# Design review: an antibody Fv against an archaeal winged helix-turn-helix protein

Target, possibly one domain of a longer protein: MHDYSDEELKAHMLYKLARKNRWGGKHTELINVRSALPKEQRHHAERLAKELADAGFLTWLKKTGQIHVSLQSGRRQEIVGFVEKYLGKQYW

Starting Fv: VH: QVQLQQSGSEMARPGASVKLPCKASGDGFYKSIFHWVKQRHGHGPEWIGNIYIFNEEANYAEKFKNKVTLTVDRSSRTVYMHLSRLTSEDSAVYYCTRKFFTDPRTYWGQGTSLTVSS VL: DILMTQTPLSLPVSLGDQASISCRSSQNVLNFIGRNMLEWYLQRPGQSPKLLIYKGSNRTSGVPDRFSGSGSGTDFTLKISRVEAEDLGIYYCFQDLEIPYTFGGGTKLEIK

Here is the predicted structure of the unmutated complex.
Amino acid sequence: MHDYSDEELKAHMLYKLARKNRWGGKHTELINVRSALPKEQRHHAERLAKELADAGFLTWLKKTGQIHVSLQSGRRQEIVGFVEKYLGKQYW
Amino acid sequence: QVQLQQSGSEMARPGASVKLPCKASGDGFYKSIFHWVKQRHGHGPEWIGNIYIFNEEANYAEKFKNKVTLTVDRSSRTVYMHLSRLTSEDSAVYYCTRKFFTDPRTYWGQGTSLTVSS
Amino acid sequence: DILMTQTPLSLPVSLGDQASISCRSSQNVLNFIGRNMLEWYLQRPGQSPKLLIYKGSNRTSGVPDRFSGSGSGTDFTLKISRVEAEDLGIYYCFQDLEIPYTFGGGTKLEIK
């Protein structure tokens, strides 16, 4: 059983959104971000996404009871820096 | 030392299924992305799909979505490619490759030669 | 799908010659941080492909400096400054910007 820190989990969530080109108006449902986490830690996804939104890294859009998120386009360098800090230099 | 062990040869009949192993050694298994590549004799390589070990999420080229399933057994550090409804078009060498999040290293298995014949 | 077009299909050389292989993509392969998602592979007869160049221009560890990759966006070149016998085989370019990832058709480097 491997139990990753909140920071590592957040970094993987940001990585998935970046790799799927989900910036600005290109929203995706939170469930698609939840699957970036290991199965045993997926229950943290909404809390972690909200913390990322509060930190200014994600947009947060509620449509018909579903949460949609995207990466803040103006924070690219900070988002890349966060991912690299916790996951190491990315191979993209 | 990082190595990828694949079976050398597999034989199958049309309509059957096979499960091709790719056993990984060395560190960094949970920081790895495994890709699979098909190469028919006399042709160039063709990307099939990949699997992220961190979350076991798999992605496939559209043409392989209904042919291939990628899975991982974490305890044996083995990635499997499942091929179903085999035809002669599936006869090829299948390579597994391993990439890491943290560095540019790419490792290739020796390939499994699959022969599908009646 | 991004199509990868290599030229020439066959490149006969003498040992010691310079060789140049072109790869053109049907779409720009720069990612959002400005990296070219373009790799070069060599496949020697009977062997697995071997990664030579990643991100358009970076040599992997153990690849001699006679290999150089250049270009950006849609137009890429692999050069070998002095061909040696171990360099013979088929060269492939490969994009990993978007699924499905795709290889070029190959360029066979062979002795005249």
């Amino acid at each position: 059983m491997h139990d990753y820190s909140d920071e590592e989990l957040k970094a993987h969530m940001l990585y998935k959104l970046a790799r799927k080109n989900r910036w600005g108006g290109k929203h995706t449902e939170l469930i698609n971000v939840r699957s970036a986490l290991p199965k045993e830690q997926r229950h943290h996804a909404e809390r972690l996404a909200k913390e990322l939104a509060d930190a200014g890294f994600l947009t947060w859009l509620k449509k018909t009871g579903q949460i949609h998120v995207s990466l803040q386009s103006g924070r690219r360098q900070e988002i890349v820096g966060f991912v690299e800090k916790y996951l190491g230099k990315q191979y993209w | 030392q990082v190595q990828l062990q694949q079976s050398g040869s597999e034989m199958a009949r049309p309509g059957a299924s096979v499960k091709l192993p790719c056993k990984a050694s060395g560190d960094g298994f949970y920081k790895s992305i495994f890709h699979w590549v098909k190469q028919r004799h006399g042709h160039g390589p063709e990307w099939i799909g990949n699997i992220y070990i961190f979350n076991e999420e798999a992605n496939y080229a559209e043409k392989f979505k209904n042919k291939v399933t990628l899975t991982v057994d974490r305890s044996s550090r083995t990635v499997y490619m499942h091929l179903s409804r085999l035809t002669s078009e599936d006869s090829a060498v299948y390579y597994c490759t391993r990439k890491f999040f943290t560095d540019p290293r790419t490792y290739w298995g020796q390939g499994t030669s699959l022969t599908v014949s009646s | 799908d991004i199509l990868m077009t290599q030229t020439p299909l066959s490149l006969p050389v003498s040992l010691g010659d310079q060789a140049s292989i072109s790869c053109r993509s049907s779409q720009n392969v720069l990612n959002f941080i400005g990296r070219n998602m373009l790799e070069w592979y060599l496949q020697r007869p009977g062997q697995s492909p071997k990664l030579l160049i990643y991100k358009g221009s970076n040599r992997t560890s153990g690849v001699p400096d006679r290999f150089s990759g250049s270009g950006s966006g849609t137009d890429f070149t692999l050069k070998i400054s002095r061909v040696e016998a171990e360099d013979l085989g088929i060269y492939y370019c490969f994009q990993d910007l978007e699924i499905p990832y795709t290889f070029g058709g190959g360029t066979k480097l062979e002795i005249k």

The site combined a helix carrying His12, Tyr15, Lys16 and Arg19 with nearby Tyr4, Trp23, the Ser35 to Pro38 stretch, and a tail ending in Tyr91 and Trp92. Target residues carry no prefix, while H: and L: mark the antibody's heavy and light chains, each numbered sequentially. All structures and changes in binding described here were computed, and none was measured. Each round tested substitutions on the incumbent, the best design up to then.

## 1. H:Asp103Glu

H:Asp103 in CDR-H3 had no lasting contact with the target. Lengthening it to glutamate was expected to hurt, and the starting design stayed. The glutamate only grazed Tyr91, which did not explain the loss.

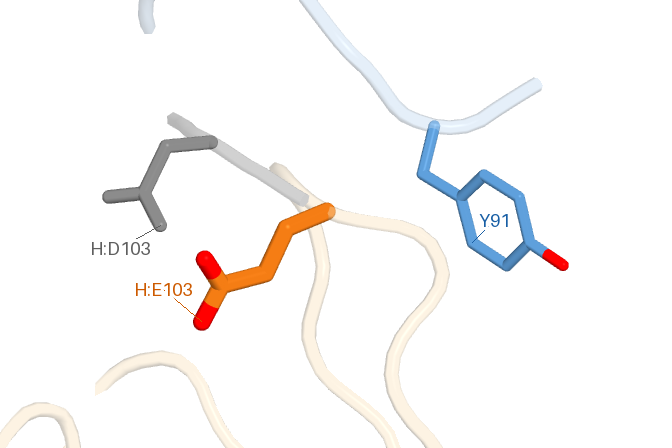
H:Asp103Glu is shown with Tyr91, the old side chain in gray, the new in orange and the target in blue. In every panel, a dashed line is a polar contact in that particular model; some don't hold up in repeat predictions, and the text doesn't count them.

## 2. L:Phe32Leu

In CDR-L1, L:Phe32 nestled among Ala18, Trp23, Val80 and Trp92. The leucine variant underperformed badly in silico and was dropped. It retained only the Trp23 packing and added a backbone hydrogen bond to Arg76. Leucine probably filled this hydrophobic patch poorly, with no polar side-chain group to compensate.

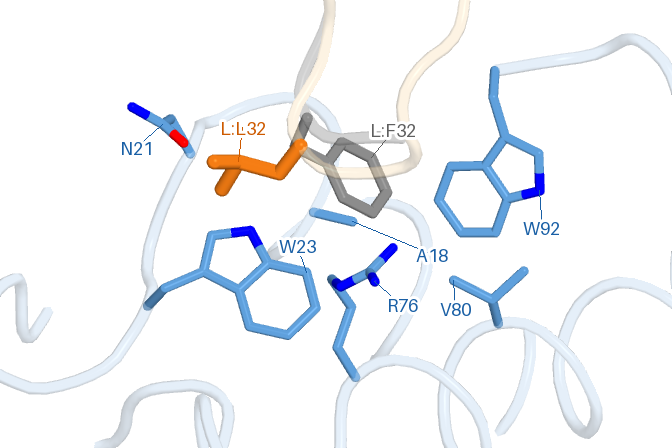
L:Phe32Leu is shown with Ala18, Trp23, Arg76, Val80 and Trp92.

## 3. H:Phe101Gln/L:Phe32Lys

H:Phe101 in CDR-H3 lay against His12 and Tyr15 and shared a backbone hydrogen bond with Tyr91, while L:Phe32 occupied the Trp23 patch. The calculation disfavored the pair, leaving the incumbent in place.

The Fv shifted position. Glutamine kept only the backbone bond, and lysine rested on Trp23 with a backbone bond to Asn21. Lost aromatic packing was a likely cause, though neither substitution could be blamed alone.

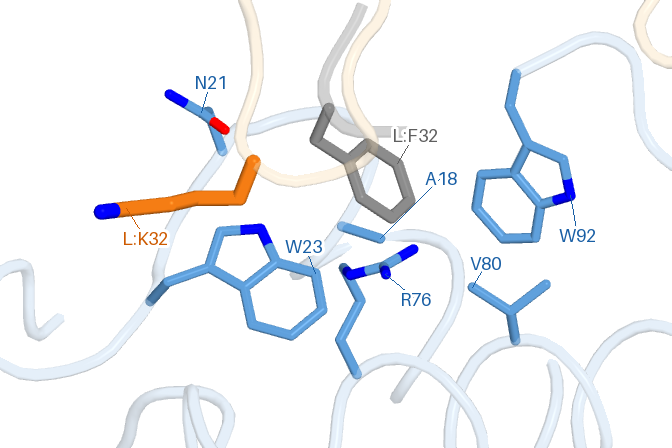
L:Phe32Lys is shown with Ala18, Asn21, Trp23, Val80 and Trp92.

## 4. H:Phe54Ala

The ring of H:Phe54 in CDR-H2 contacted Tyr4, His12 and Pro38. The alanine variant was expected to be a weaker binder and was set aside. The pose moved, and alanine made just a backbone hydrogen bond to Tyr4. A methyl group was presumably too small to bridge the surrounding rings.

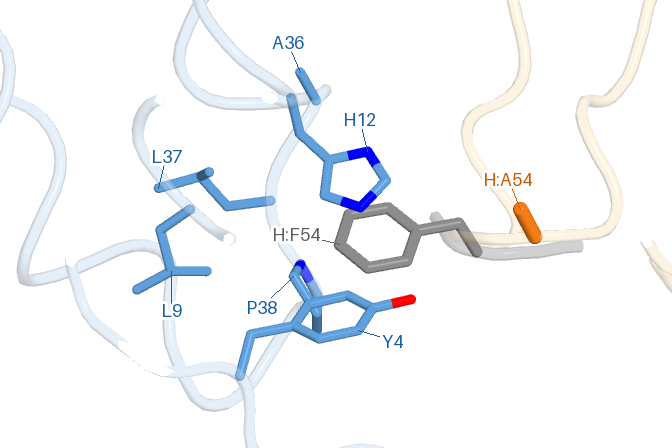
H:Phe54Ala is shown with Tyr4, His12 and Pro38.

## 5. H:Asn59Tyr

H:Asn59 in CDR-H2 brushed Lys20. Tyrosine performed about equally in silico and was not adopted. It lay against Lys20, and H:Glu57 gained contact with Ser35, but this extra packing apparently mattered little.

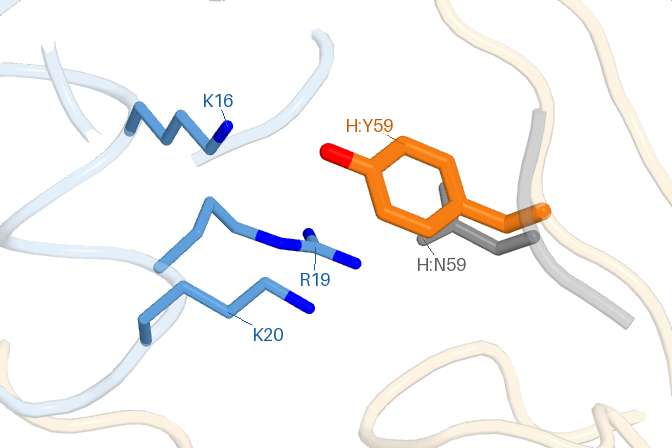
H:Asn59Tyr is shown with Lys16, Arg19 and Lys20.

## 6. H:Tyr52Ser/L:Phe32Ser

H:Tyr52 in CDR-H2 leaned on Tyr15 and hydrogen-bonded to Arg19, while L:Phe32 touched Ala18, Trp23, Val80 and Trp92. The two serines together were expected neither to help nor to hurt, so the incumbent stood.

H:Ser52 made no persistent contact. L:Ser32 touched Asn21 and hydrogen-bonded to Trp23, to the Ala18 backbone and, through its own backbone, to Arg76. These bonds may have offset the lost packing, although the two substitutions' effects were not separated.

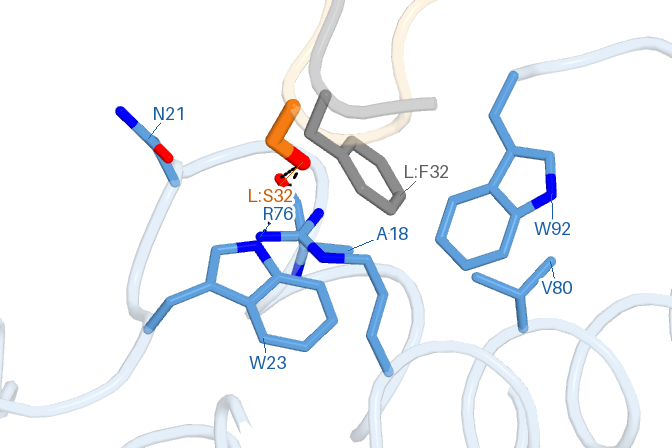
L:Phe32Ser is shown with Ala18, Asn21, Trp23 and Arg76.

## 7. L:Arg35His/L:Lys55Val

L:Arg35 in CDR-L1 rested against Trp92, and L:Lys55 in CDR-L2 hydrogen-bonded to that residue's backbone. The double substitution outperformed the starting design in silico and became the incumbent.

Both new residues merely skimmed Tyr91. L:Asn31 lost its bond to Trp92, while H:Thr102 gained contact with Gly88. Shorter side chains may have let the target's tail settle differently, but the contacts gave no clear explanation, and the credit belonged to the pair.

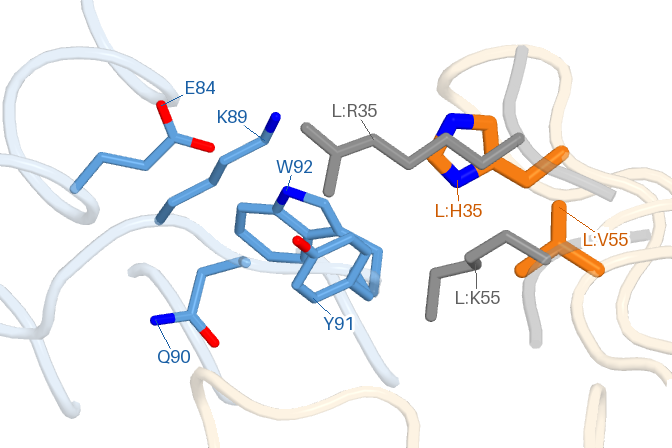
L:Arg35His/L:Lys55Val is shown with Gln90, Tyr91 and Trp92.

## 8. H:Phe54Tyr/L:Tyr54Trp

H:Phe54 sat among Tyr4, His12 and Pro38, whereas the framework residue L:Tyr54 hardly reached Tyr91. This combination was strongly disfavored by the calculation and was discarded.

H:Tyr54 hydrogen-bonded to His12 and the Ala36 backbone, keeping the His12 packing but losing Tyr4 and Pro38. L:Trp54 settled against Tyr91. The added hydroxyl may have displaced the heavy-chain ring, though the bulkier tryptophan could also have contributed.

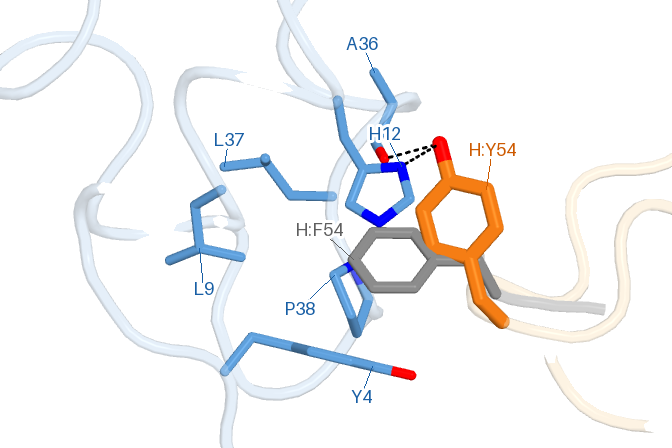
H:Phe54Tyr is shown with Tyr4, His12, Ala36 and Pro38.

## 9. H:Phe54Ser

Serine next replaced the same ring between Tyr4, His12 and Pro38. The result was expected to be a much weaker binder and was not kept. The complex could not be modelled reliably, so its contacts were unknown. A small polar residue plausibly suited this largely nonpolar pocket poorly.

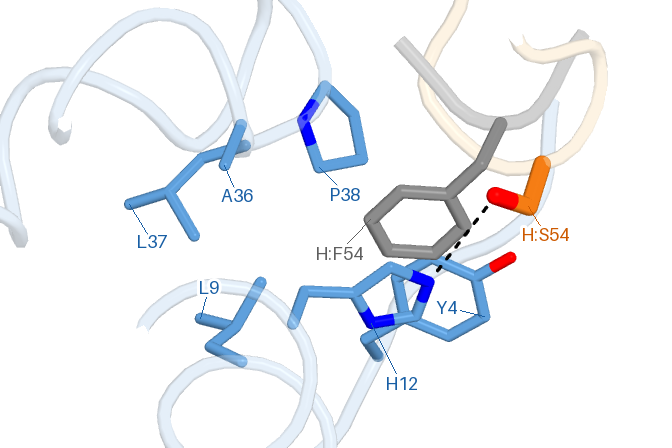
H:Phe54Ser is shown with Tyr4, Leu9, His12 and Pro38.

## 10. H:Phe101His

H:Phe101 spanned His12 and Tyr15. Histidine underperformed in silico, and phenylalanine stayed. The new ring held only Tyr15, and Arg19 traded its bonds with L:Asp96 and L:Tyr101 for ones with H:Tyr52 and H:Glu57. Like glutamine in round 3, the more polar side chain seemed to cover this helix face less well.

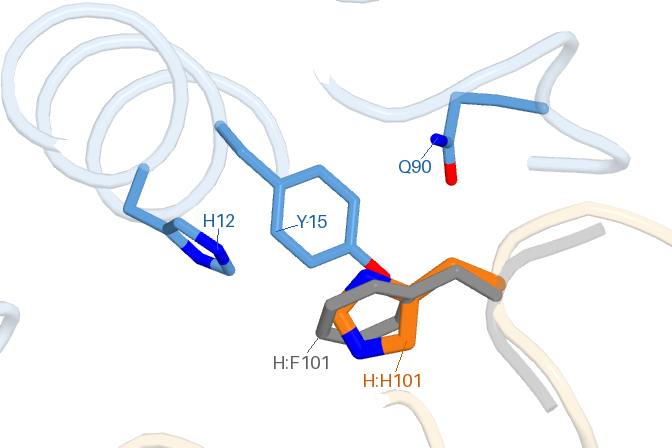
H:Phe101His is shown with His12, Tyr15 and Gln90.

## 11. H:Ile33Thr

H:Ile33 in CDR-H1 made only glancing contact with Tyr15. The calculation disfavored threonine, so it was left out. It had no stable target contact, a difference too small to explain the result convincingly.

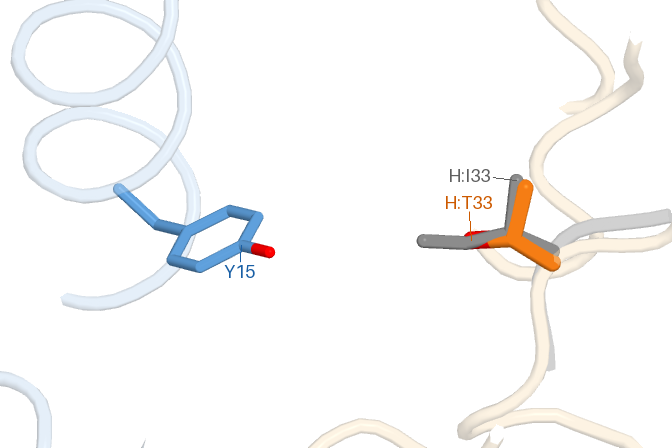
H:Ile33Thr is shown with Tyr15.

## 12. H:Thr102Asn

H:Thr102 in CDR-H3 had rested on Gly88 since round 7. Asparagine was expected to help and joined the incumbent. It preserved that contact, while neighboring H:Phe101 gained a backbone hydrogen bond to Gln90. The benefit may have come from better alignment of the loop with the target's tail.

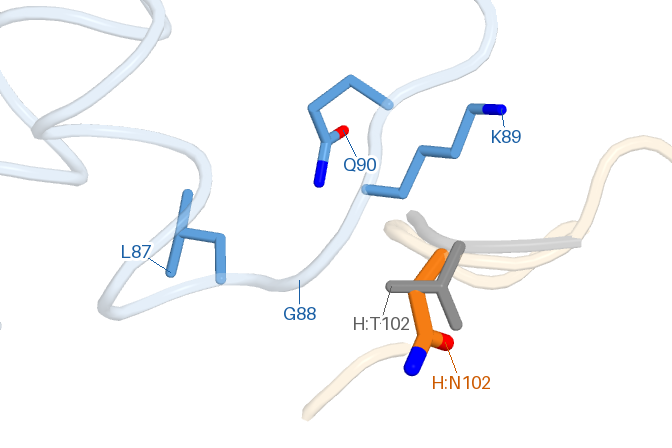
H:Thr102Asn is shown with Leu87, Gly88, Lys89 and Gln90.

## 13. H:Tyr30Phe

H:Tyr30 in CDR-H1 lightly touched Tyr4. Removing its hydroxyl left predicted binding about the same, and the incumbent was retained. Phenylalanine made the same marginal contact, suggesting that the hydroxyl contributed little.

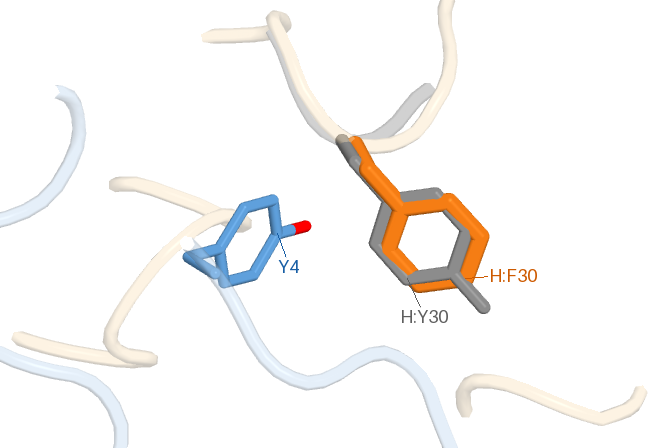
H:Tyr30Phe is shown with Tyr4.

## 14. H:Phe54Val

H:Phe54 still bridged Tyr4, His12 and Pro38. With valine there, the design underperformed in silico and went no further. Valine reached Tyr4 and His12 but missed Pro38, and H:Asn55 lost its contacts with Leu37 and Arg42. Despite new packing by H:Tyr30 and H:Phe101, hydrophobicity without the ring's reach appeared insufficient.

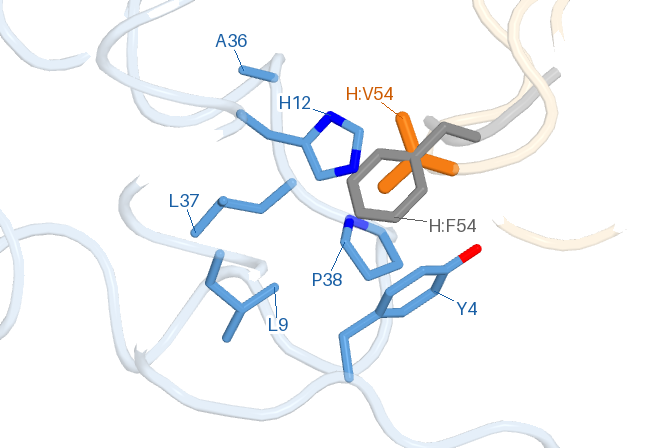
H:Phe54Val is shown with Tyr4, His12, Leu37 and Pro38.

## 15. L:Asp96Tyr

L:Asp96 in CDR-L3 held Arg19 through a salt bridge and a backbone hydrogen bond. Tyrosine was expected to hurt severely, so aspartate remained.

The new ring only brushed Tyr91 and Trp92, and L:Tyr101 also lost its bond to Arg19. New salt bridges from H:Glu57 to Arg19 and Lys20 apparently could not replace the light chain's charge pairing.

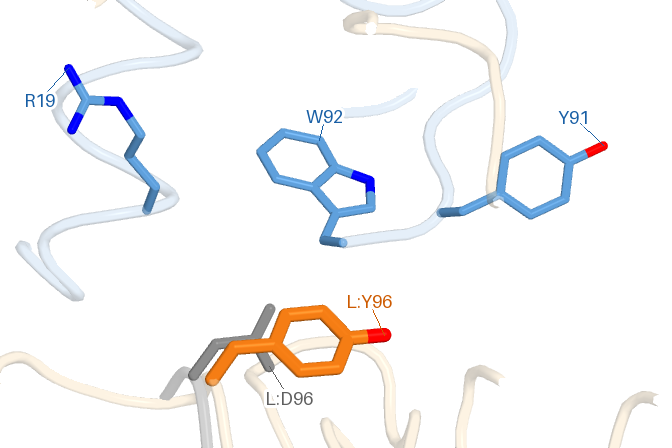
L:Asp96Tyr is shown with Arg19, Tyr91 and Trp92.

## 16. H:Asn55Ser

H:Asn55 in CDR-H2 hydrogen-bonded to the Ser35 and Ala36 backbones, lay against Ala36 and Leu37, and made a backbone bond to Arg42. Serine was favored by the calculation and was carried forward.

It gave up the bonds to Ser35 and Ala36 but kept the rest. H:Phe54 now reached Leu9, H:Glu57 packed against Ser35 and H:Phe101 met Leu87, although L:Ile33 left Trp92. The smaller residue probably let the heavy chain sit closer.

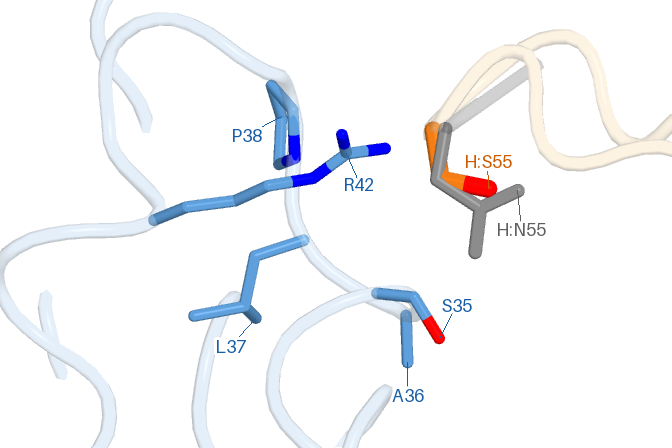
H:Asn55Ser is shown with Ser35, Ala36, Leu37 and Arg42.

## 17. L:Tyr54Leu

In the framework, L:Tyr54 grazed Tyr91. The calculation had no real preference between it and leucine, and the incumbent was unchanged. Leucine made no lasting target contact, consistent with a peripheral position.

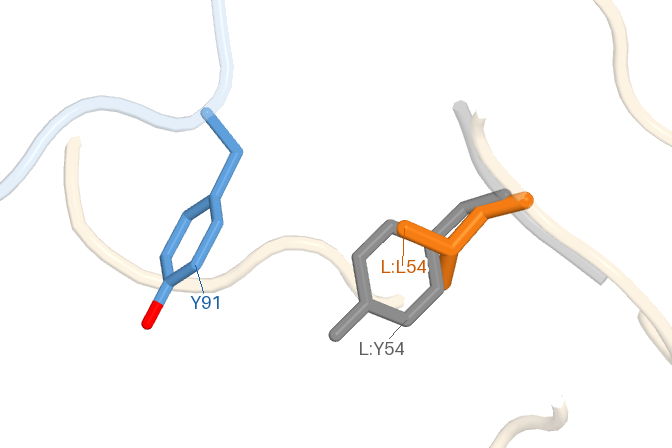
L:Tyr54Leu is shown with Tyr91.

## The final design

The best design came from round 16 and combined H:Asn55Ser/H:Thr102Asn/L:Arg35His/L:Lys55Val. It was expected to be a much stronger binder than the starting Fv, and its interface was modelled with confidence.

Final Fv: VH: QVQLQQSGSEMARPGASVKLPCKASGDGFYKSIFHWVKQRHGHGPEWIGNIYIFSEEANYAEKFKNKVTLTVDRSSRTVYMHLSRLTSEDSAVYYCTRKFFNDPRTYWGQGTSLTVSS VL: DILMTQTPLSLPVSLGDQASISCRSSQNVLNFIGHNMLEWYLQRPGQSPKLLIYVGSNRTSGVPDRFSGSGSGTDFTLKISRVEAEDLGIYYCFQDLEIPYTFGGGTKLEIK

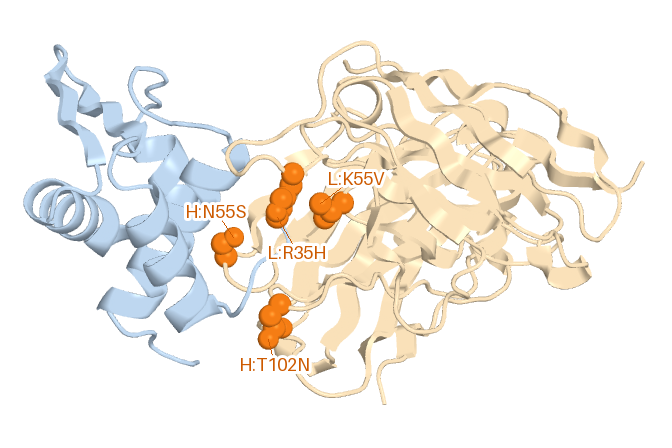
The whole final complex is shown with the target in pale blue, the binder in pale orange and the substituted side chains as orange spheres.

## What this target wants from a binder

The predictions favored two phenylalanine anchors: H:Phe54 among Tyr4, Leu9, His12 and Pro38, and H:Phe101 across His12, Tyr15 and Leu87. They also favored an acidic partner for Arg19 at L:Asp96, supported by hydrogen bonds from L:Leu97 and L:Tyr101. H:Glu57 paired with Lys16 but was never varied. L:Phe32 filled the patch around Trp23, where a hydrogen-bonding serine was also tolerated in combination with H:Tyr52Ser.

Predicted gains came from around the anchors, with a small serine at H:55, asparagine at H:102, and histidine and valine jointly replacing the long cationic residues at L:35 and L:55. The substitutions tried alone at H:30, H:59 and L:54 made little difference.

The calculations argued against smaller or more polar residues at H:54 and H:101, leucine at L:32, and tyrosine in place of L:Asp96. They also disfavored H:Ile33Thr and H:Asp103Glu, so a residue with little target contact was not necessarily free to change.